Replacements in a minibinder against a Sphingomonas pirin family protein

The binder covered a surface of this Sphingomonas pirin family protein formed by the N-terminal strand, the loop following it, and strands near the C-terminus. The 72-residue minibinder laid its first strand across both regions, pairing backbone to backbone with each. All structures and outcomes here were computed from a structural model, and none was verified by measurement.

Target sequence: MEALHHFCFAGYHALGREGWGLLSVLNHVTLAPHAGLRPQPIDGVEQVLIVRKGAIAHSGSMGGNCRTLAGEVELISPGPGITHADVNPSARTAEYIEIRIRCDDPGERAQRKTVKFPGQDQNGELILFASGLLEDRPAMVLHAPARLSAARVPTGGTLEYAPFPGRHVYILSLKGQLAVNGIAIDQLEGAAVADEPLLRIKAKQFAEMLIIDTP

Starting binder: MILFFYIMFIDHGGVNFIFSVDKNEKGEKDIEVDILDKYYELFLEVLKKKLPLAKLVKKEGNKYIFFQPRKN

Predicted starting complex, target first:
Amino acid sequence: MEALHHFCFAGYHALGREGWGLLSVLNHVTLAPHAGLRPQPIDGVEQVLIVRKGAIAHSGSMGGNCRTLAGEVELISPGPGITHADVNPSARTAEYIEIRIRCDDPGERAQRKTVKFPGQDQNGELILFASGLLEDRPAMVLHAPARLSAARVPTGGTLEYAPFPGRHVYILSLKGQLAVNGIAIDQLEGAAVADEPLLRIKAKQFAEMLIIDTP
Amino acid sequence: MILFFYIMFIDHGGVNFIFSVDKNEKGEKDIEVDILDKYYELFLEVLKKKLPLAKLVKKEGNKYIFFQPRKN
């Protein structure tokens, strides 16, 4: 098992790095065949899993035997609370991104939804795939005022992102090297951004990125 | 303001390693790990794969501090 944690856990402390806005967990995880932890209580967050390789299954109180496959994204809204663990159900190594976003107003029941992660369009367009804002339909509905966007950008391509004032923006390279306002981000690194009125993002090589925007 | 930080958890050679990486605006990285001395050489195997330019700059008890210059 290998994990890269973007925010502090288990007694680790860095100034301003217990989370970023409502974003409390952002992990890149590699699980060996059949590996998984015991189910733990989860509430007060929305959980998003982006599977990059292999498959991940839910273990815990929601039951079922559904798998989230490479190229898919799963949203779990715990509602009043569930027990949950990520499990690799297969004989192959699994690789995934885990996202947890704090949520003050959960739904009345636990829900789970799986969709395809945004398509293969490489024109540098950001695709909003999950949001807690009413105007952002048909994105998956989050019970938090967050916006999750992804892009695939060819070498040398650029895009701009202008966050509203007061937002906390986290930009993750899923693949390839990016530059954010001229500052390099290597693969699986992220940039925590506040008080920047304009973000210019350049792909130094073919790149895939995730933008998480919260109050 | 733009900030970079992460914590690596790596199971290597039957040992669980946890270390932090802090990257500044120049692209330089500070790496901090708490390990027993007997695991130091095994940790160097992890470090050579993940942060191959990192060099030890300080040791305080079980705490090892490395610095990696900007790649270029």

Mutant 1. D11V and E25F were made in the starting binder, where Asp11 shared a backbone hydrogen bond with target Met1 and loop residue Glu25 grazed target Ile183. The replacements were predicted to reduce affinity greatly. No reliable binding arrangement emerged, so contacts could not explain the loss, and the start remained the running best.

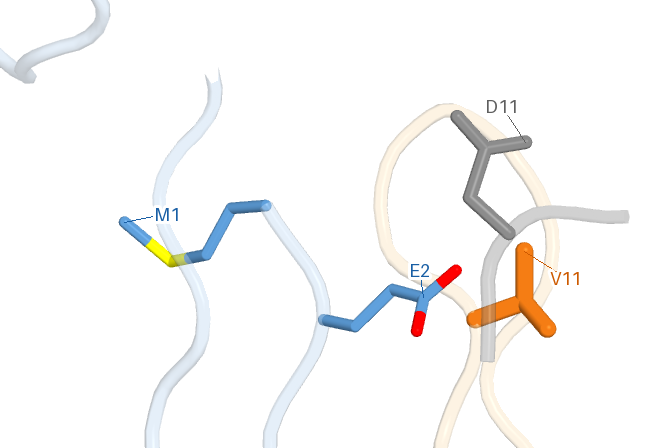
D11V near target Met1 and Glu2, with the old side chain gray, the new one orange and target residues blue. Each close-up shows one of several predicted models, with close polar atoms joined by dashes; the text counts only contacts that most of the models share.

Mutant 2. F4V and D11G changed two first-strand residues: Phe4, which rested on target Ile183, Ile185, Gly190 and Ala191, and Asp11, paired with target Met1. Modelled binding was far worse. The binder could not be placed with confidence. Valine may have underfilled the hydrophobic patch, or glycine may have loosened the strand.

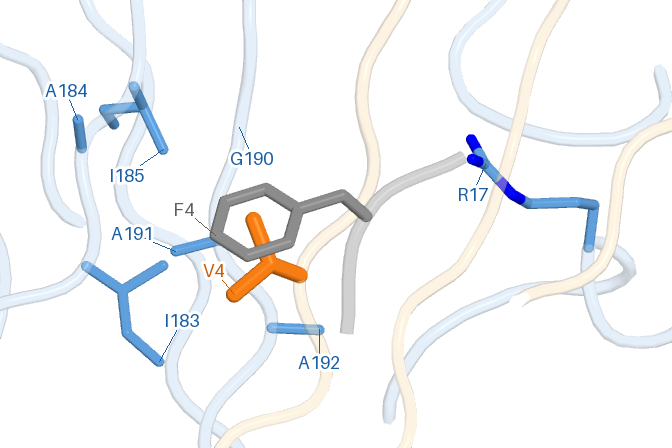
F4V beside target Ile183, Ile185, Gly190 and Ala191.

Mutant 3. L3T, F9M and F19L came together. Binder Leu3 touched target Trp20 and paired with Ala192, binder Phe9 paired with target Ala3, and second-strand Phe19 skimmed target Tyr12. The predicted consequence for complex formation was negligible. Both backbone bonds survived; Thr3 hydrogen-bonded to target Arg17, and Met9 met target Ala3, His5 and Phe9. These gains may have offset lost packing on target Trp20 and between binder Met8 and target Leu4.

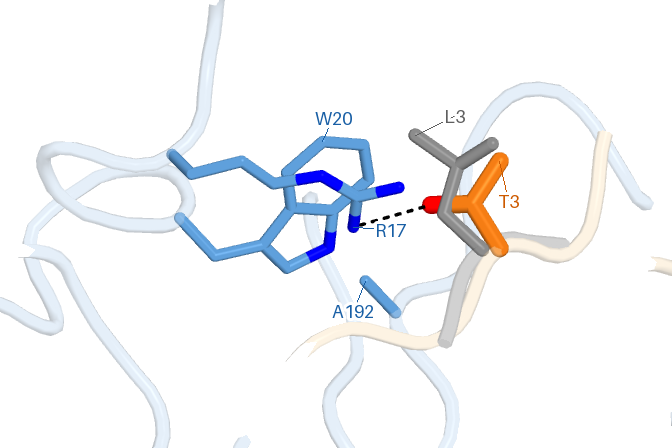
L3T with target Arg17, Trp20 and Ala192.

Mutant 4. M1F, M8K and K29Y replaced binder Met1, which touched target Trp20 and hydrogen-bonded to Ala194 and Glu196; Met8, which lay against target Glu2 and Leu4; and third-strand Lys29, salt-bridged to target Glu189. The set was computed to be affinity-reducing. It gave no dependable model of the complex, leaving the cause unresolved.

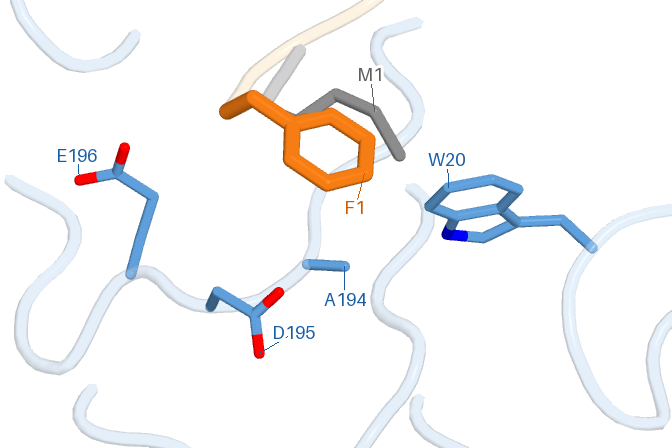
M1F near target Trp20, Ala194 and Glu196.

Mutant 5. I10V and F19W altered binder Ile10, which leaned on target Glu2, and Phe19, at the fringe of target Tyr12. They probably made little difference to binding, according to the prediction. Val10 still reached Glu2 and Trp19 only brushed Tyr12, suggesting that neither size change mattered much at the interface.

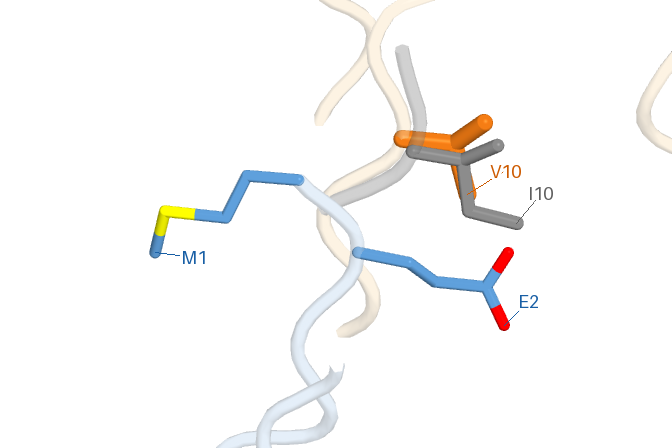
I10V beside target Met1 and Glu2.

Mutant 6. F4I and K23Y replaced binder Phe4, on the hydrophobic patch, and second-strand Lys23, which bonded to the backbone of target Ala184 and salt-bridged Glu189. The pair was about neutral for predicted affinity. Ile4 retained target Ile185 and Ala191, Tyr23 lay against Glu189, and binder Phe9 picked up target Met1 and Phe9. The new packing may have compensated for the lost contacts.

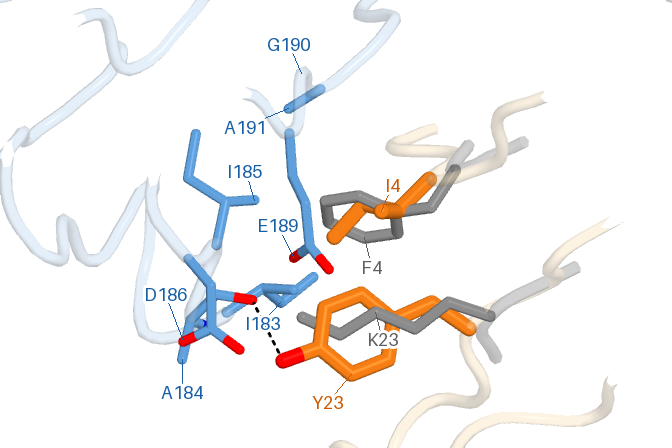
F4I and K23Y with target Ile183, Ala184, Ile185, Glu189 and Ala191.

Mutant 7. F9H and K50L changed binder Phe9, paired with target Ala3, and helix residue Lys50, salt-bridged to target Glu2. Modelled binding was essentially unaffected. His9 preserved the backbone bond, while Leu50 made no lasting contact. The salt bridge appeared dispensable, as solvent-exposed ones often are.

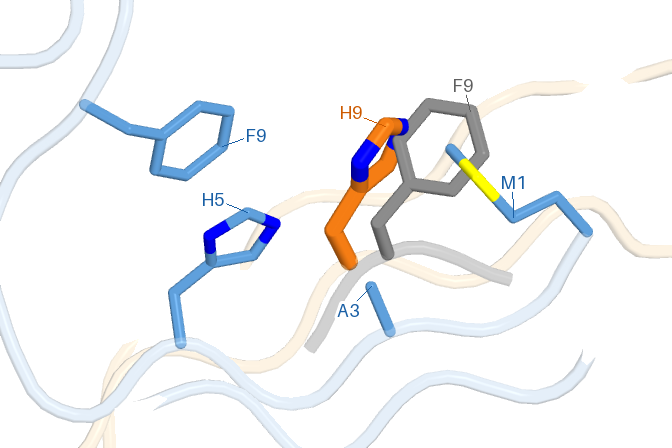
F9H among target Met1, Ala3, His5 and Phe9.

Mutant 8. F5L and K23T replaced binder Phe5, which lay over target loop residues Ala14 and Arg17, and Lys23, the partner of target Ala184 and Glu189. The predicted consequence was a loss in binding. Leu5 held only Arg17, Thr23 had no stable partner, and binder Ile7 lost target Phe9. Both shorter side chains plausibly fell short of surfaces the originals had reached.

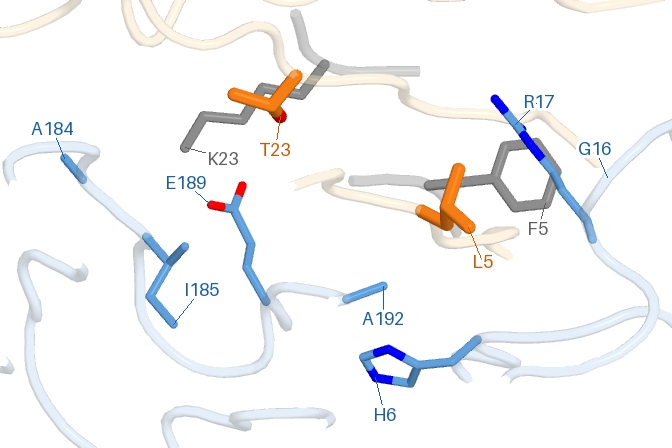
F5L and K23T with target Arg17, Ala184 and Glu189.

Mutant 9. I2M and D11L altered binder Ile2, seated on target Ile183 and Val193, and Asp11, paired with target Met1. The prediction classed them as affinity-reducing. The binder's placement was too uncertain to supply a reason, although this was another loss involving Asp11.

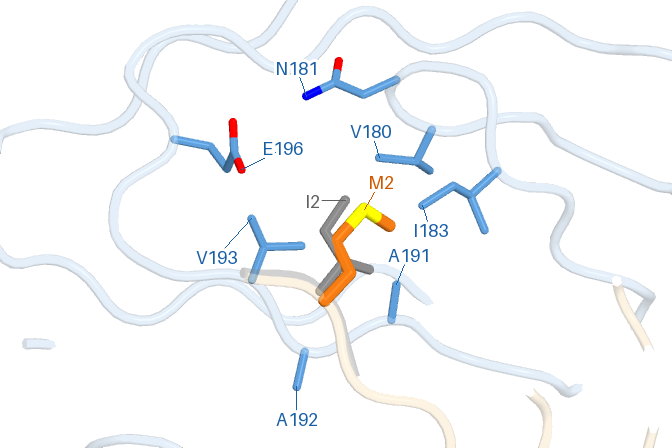
I2M near target Val180, Ile183 and Val193.

Mutant 10. I2F and L3Y put aromatic rings where binder Ile2 touched target Ile183 and Val193, and where Leu3 touched target Trp20 and paired with Ala192. They probably improved binding, by the model's account, and this mutant became the running best. Phe2 kept the old contacts and added target Val180, Asn181 and Glu196; Tyr3 kept its own and also packed against Ala192. Fuller coverage of this largely hydrophobic surface likely helped, though neither replacement was tested alone.

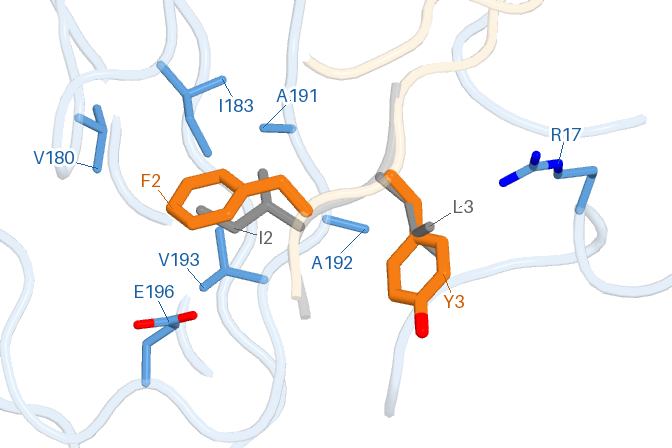
I2F and L3Y with target Val180, Ile183, Ala192, Val193 and Glu196.

Mutant 11. F2R, F4L and F9I were made in the new running best, removing the rings at the target's Val193 and Ile185 patches and opposite its Ala3. The replacements sharply reduced predicted affinity. Arg2 took over target Trp20 and the Ala192 backbone bond, binder Tyr3 moved onto target Ile183, and Leu4 shifted to target Glu189. Binder Met1 lost its hydrogen bonds, while Ile9 stayed paired with Ala3. The strand's start apparently slipped by one residue, perhaps to avoid burying arginine's charge.

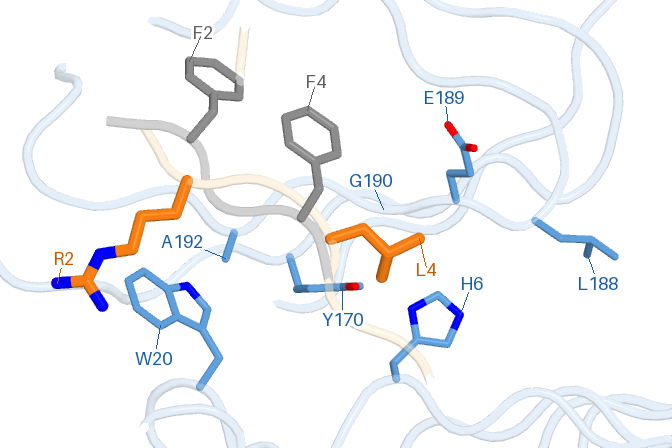
F2R and F4L with target Trp20, Glu189 and Ala192.

Mutant 12. F4H and F19Y changed binder Phe4, then on target Ile183, Ile185 and Ala191, and Phe19, marginally touching target Tyr12. Under these replacements, computed binding was worse. His4 left the patch for target Glu189, Tyr19 made no persistent contact, and binder Phe2 lost target Asn181 and Glu196. A polar ring probably suited the nonpolar patch poorly.

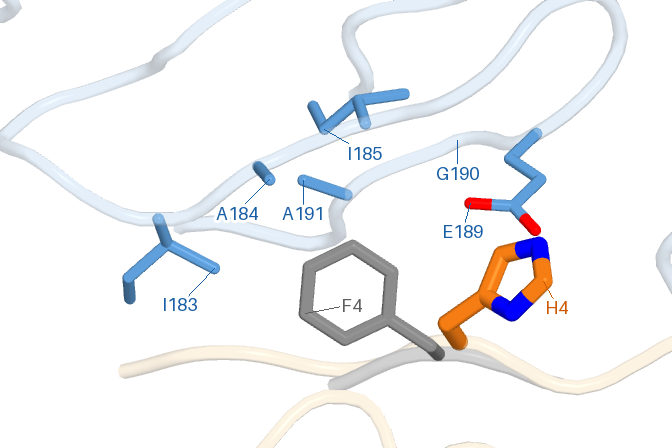
F4H beside target Ile183, Ile185, Glu189 and Ala191.

Mutant 13. Y3I, I7L and D11H replaced binder Tyr3, on target Trp20 and Ala192; Ile7, paired with target His5 and nestled against Cys8, Phe9 and Tyr12; and Asp11, bonded to target Met1. The modelled result was a loss in binding. Ile3 and Leu7 kept their backbone bonds, but Leu7 lost Cys8 and Phe9, and His11 scarcely reached Met1. A poorer fit to the loop or a frayed strand end could have been responsible.

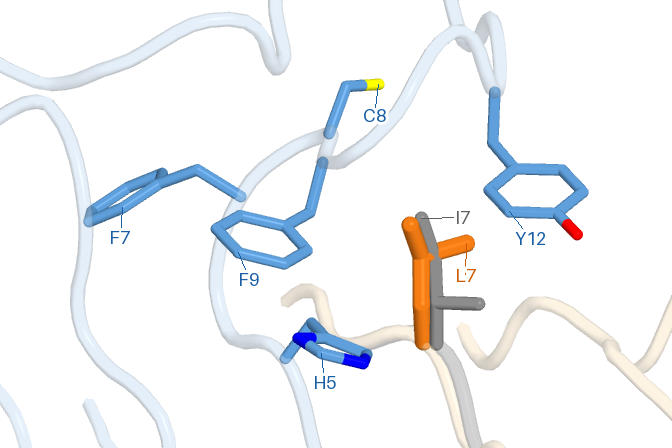
I7L among target His5, Cys8, Phe9 and Tyr12.

Mutant 14. Y6H and S20A altered binder Tyr6, against target Leu4, and second-strand Ser20, hydrogen-bonded to target Tyr12. The pair was predicted to be affinity-reducing. His6 still met Leu4, whereas Ala20 hardly touched Tyr12. Losing the serine hydroxyl was a plausible cause, though the smaller ring may have contributed.

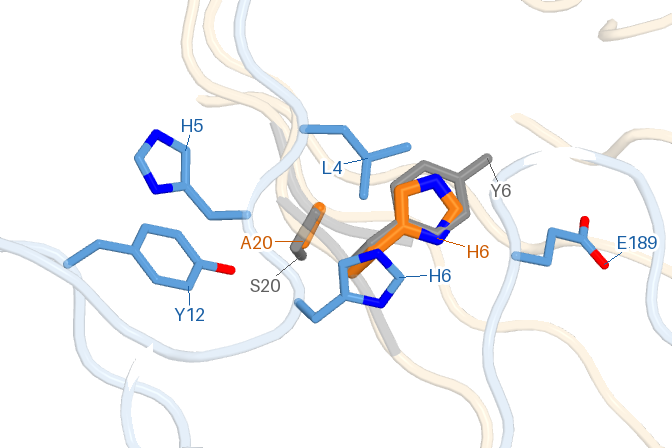
Y6H and S20A with target Leu4, Tyr12 and Glu189.

Mutant 15. M1G, F9Q and D22L replaced binder Met1, whose backbone bonded to target Ala194 and Glu196; Phe9, paired with target Ala3; and second-strand Asp22, salt-bridged to target Arg17. Binding probably improved, the model indicated, and all three entered the running best. Gly1 and Gln9 kept the backbone bonds, and Gln9 added a hydrogen bond to target His5. That bond may have helped, but the salt bridge vanished and binder Tyr3 lost target Trp20, so contacts explained the gain only partly.

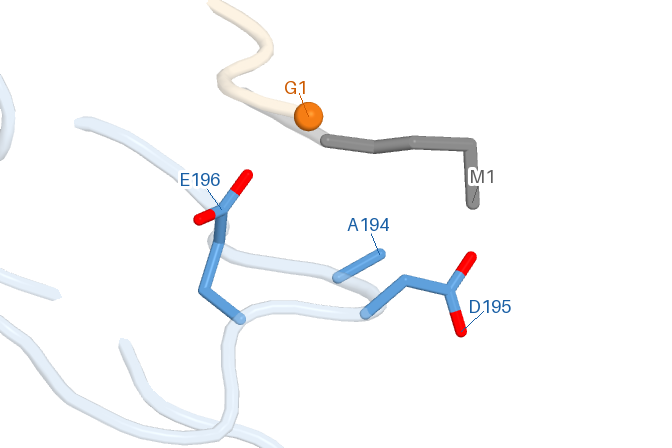
M1G near target Ala194, Asp195 and Glu196.

Mutant 16. M8F and L22D changed binder Met8, on target Leu4, and returned Leu22, which only grazed target Arg17, to aspartate. The replacements enhanced predicted affinity and were carried forward. Phe8 stayed on Leu4, Asp22 regained its salt bridge, and binder Tyr6 gained a hydrogen bond to target Glu189. The restored charge pair, the more rigid side chain, or both may have accounted for the gain.

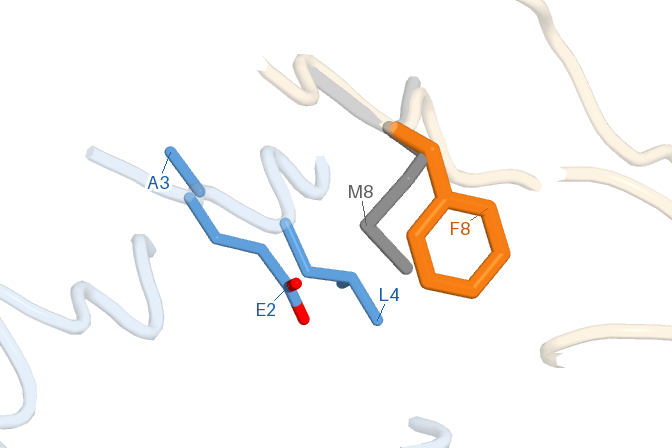
M8F beside target Glu2, Ala3 and Leu4.

Mutant 16 was the best design overall, with predicted binding far better than the start's. It carried M1G, I2F, L3Y, M8F and F9Q.

Final binder: GFYFFYIFQIDHGGVNFIFSVDKNEKGEKDIEVDILDKYYELFLEVLKKKLPLAKLVKKEGNKYIFFQPRKN

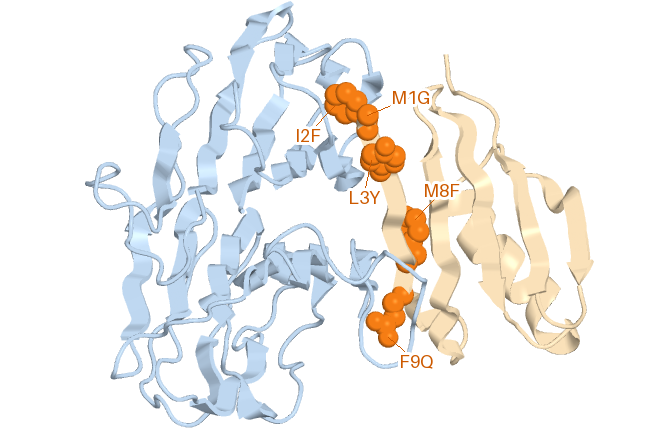
The final complex, with the target pale blue, the binder pale orange and side chains differing from the start as orange spheres.

The predictions favored a binder strand whose backbone paired with target Ala194 and Ala192 through positions 1 and 3, and with target His5 and Ala3 through positions 7 and 9. Side-chain preferences were inferred from grouped replacements. They pointed to phenylalanine at 2 and phenylalanine or isoleucine at 4, covering the hydrophobic surface around target Ile183, and to Phe5 and Ile7 against the target's loop. The best design also had aromatic residues at 3, 6 and 8, while position 1 needed no side chain and position 9 accepted several, including glutamine bonded to target His5.

Around that strand, the predictions favored keeping binder Asp11, Ser20 and probably Asp22 as polar partners for target Met1, Tyr12 and Arg17, respectively. They argued against a charge at 2, a small or polar residue at 4, leucine at 5 or 7, and replacing Asp11, which accompanied a predicted loss every time.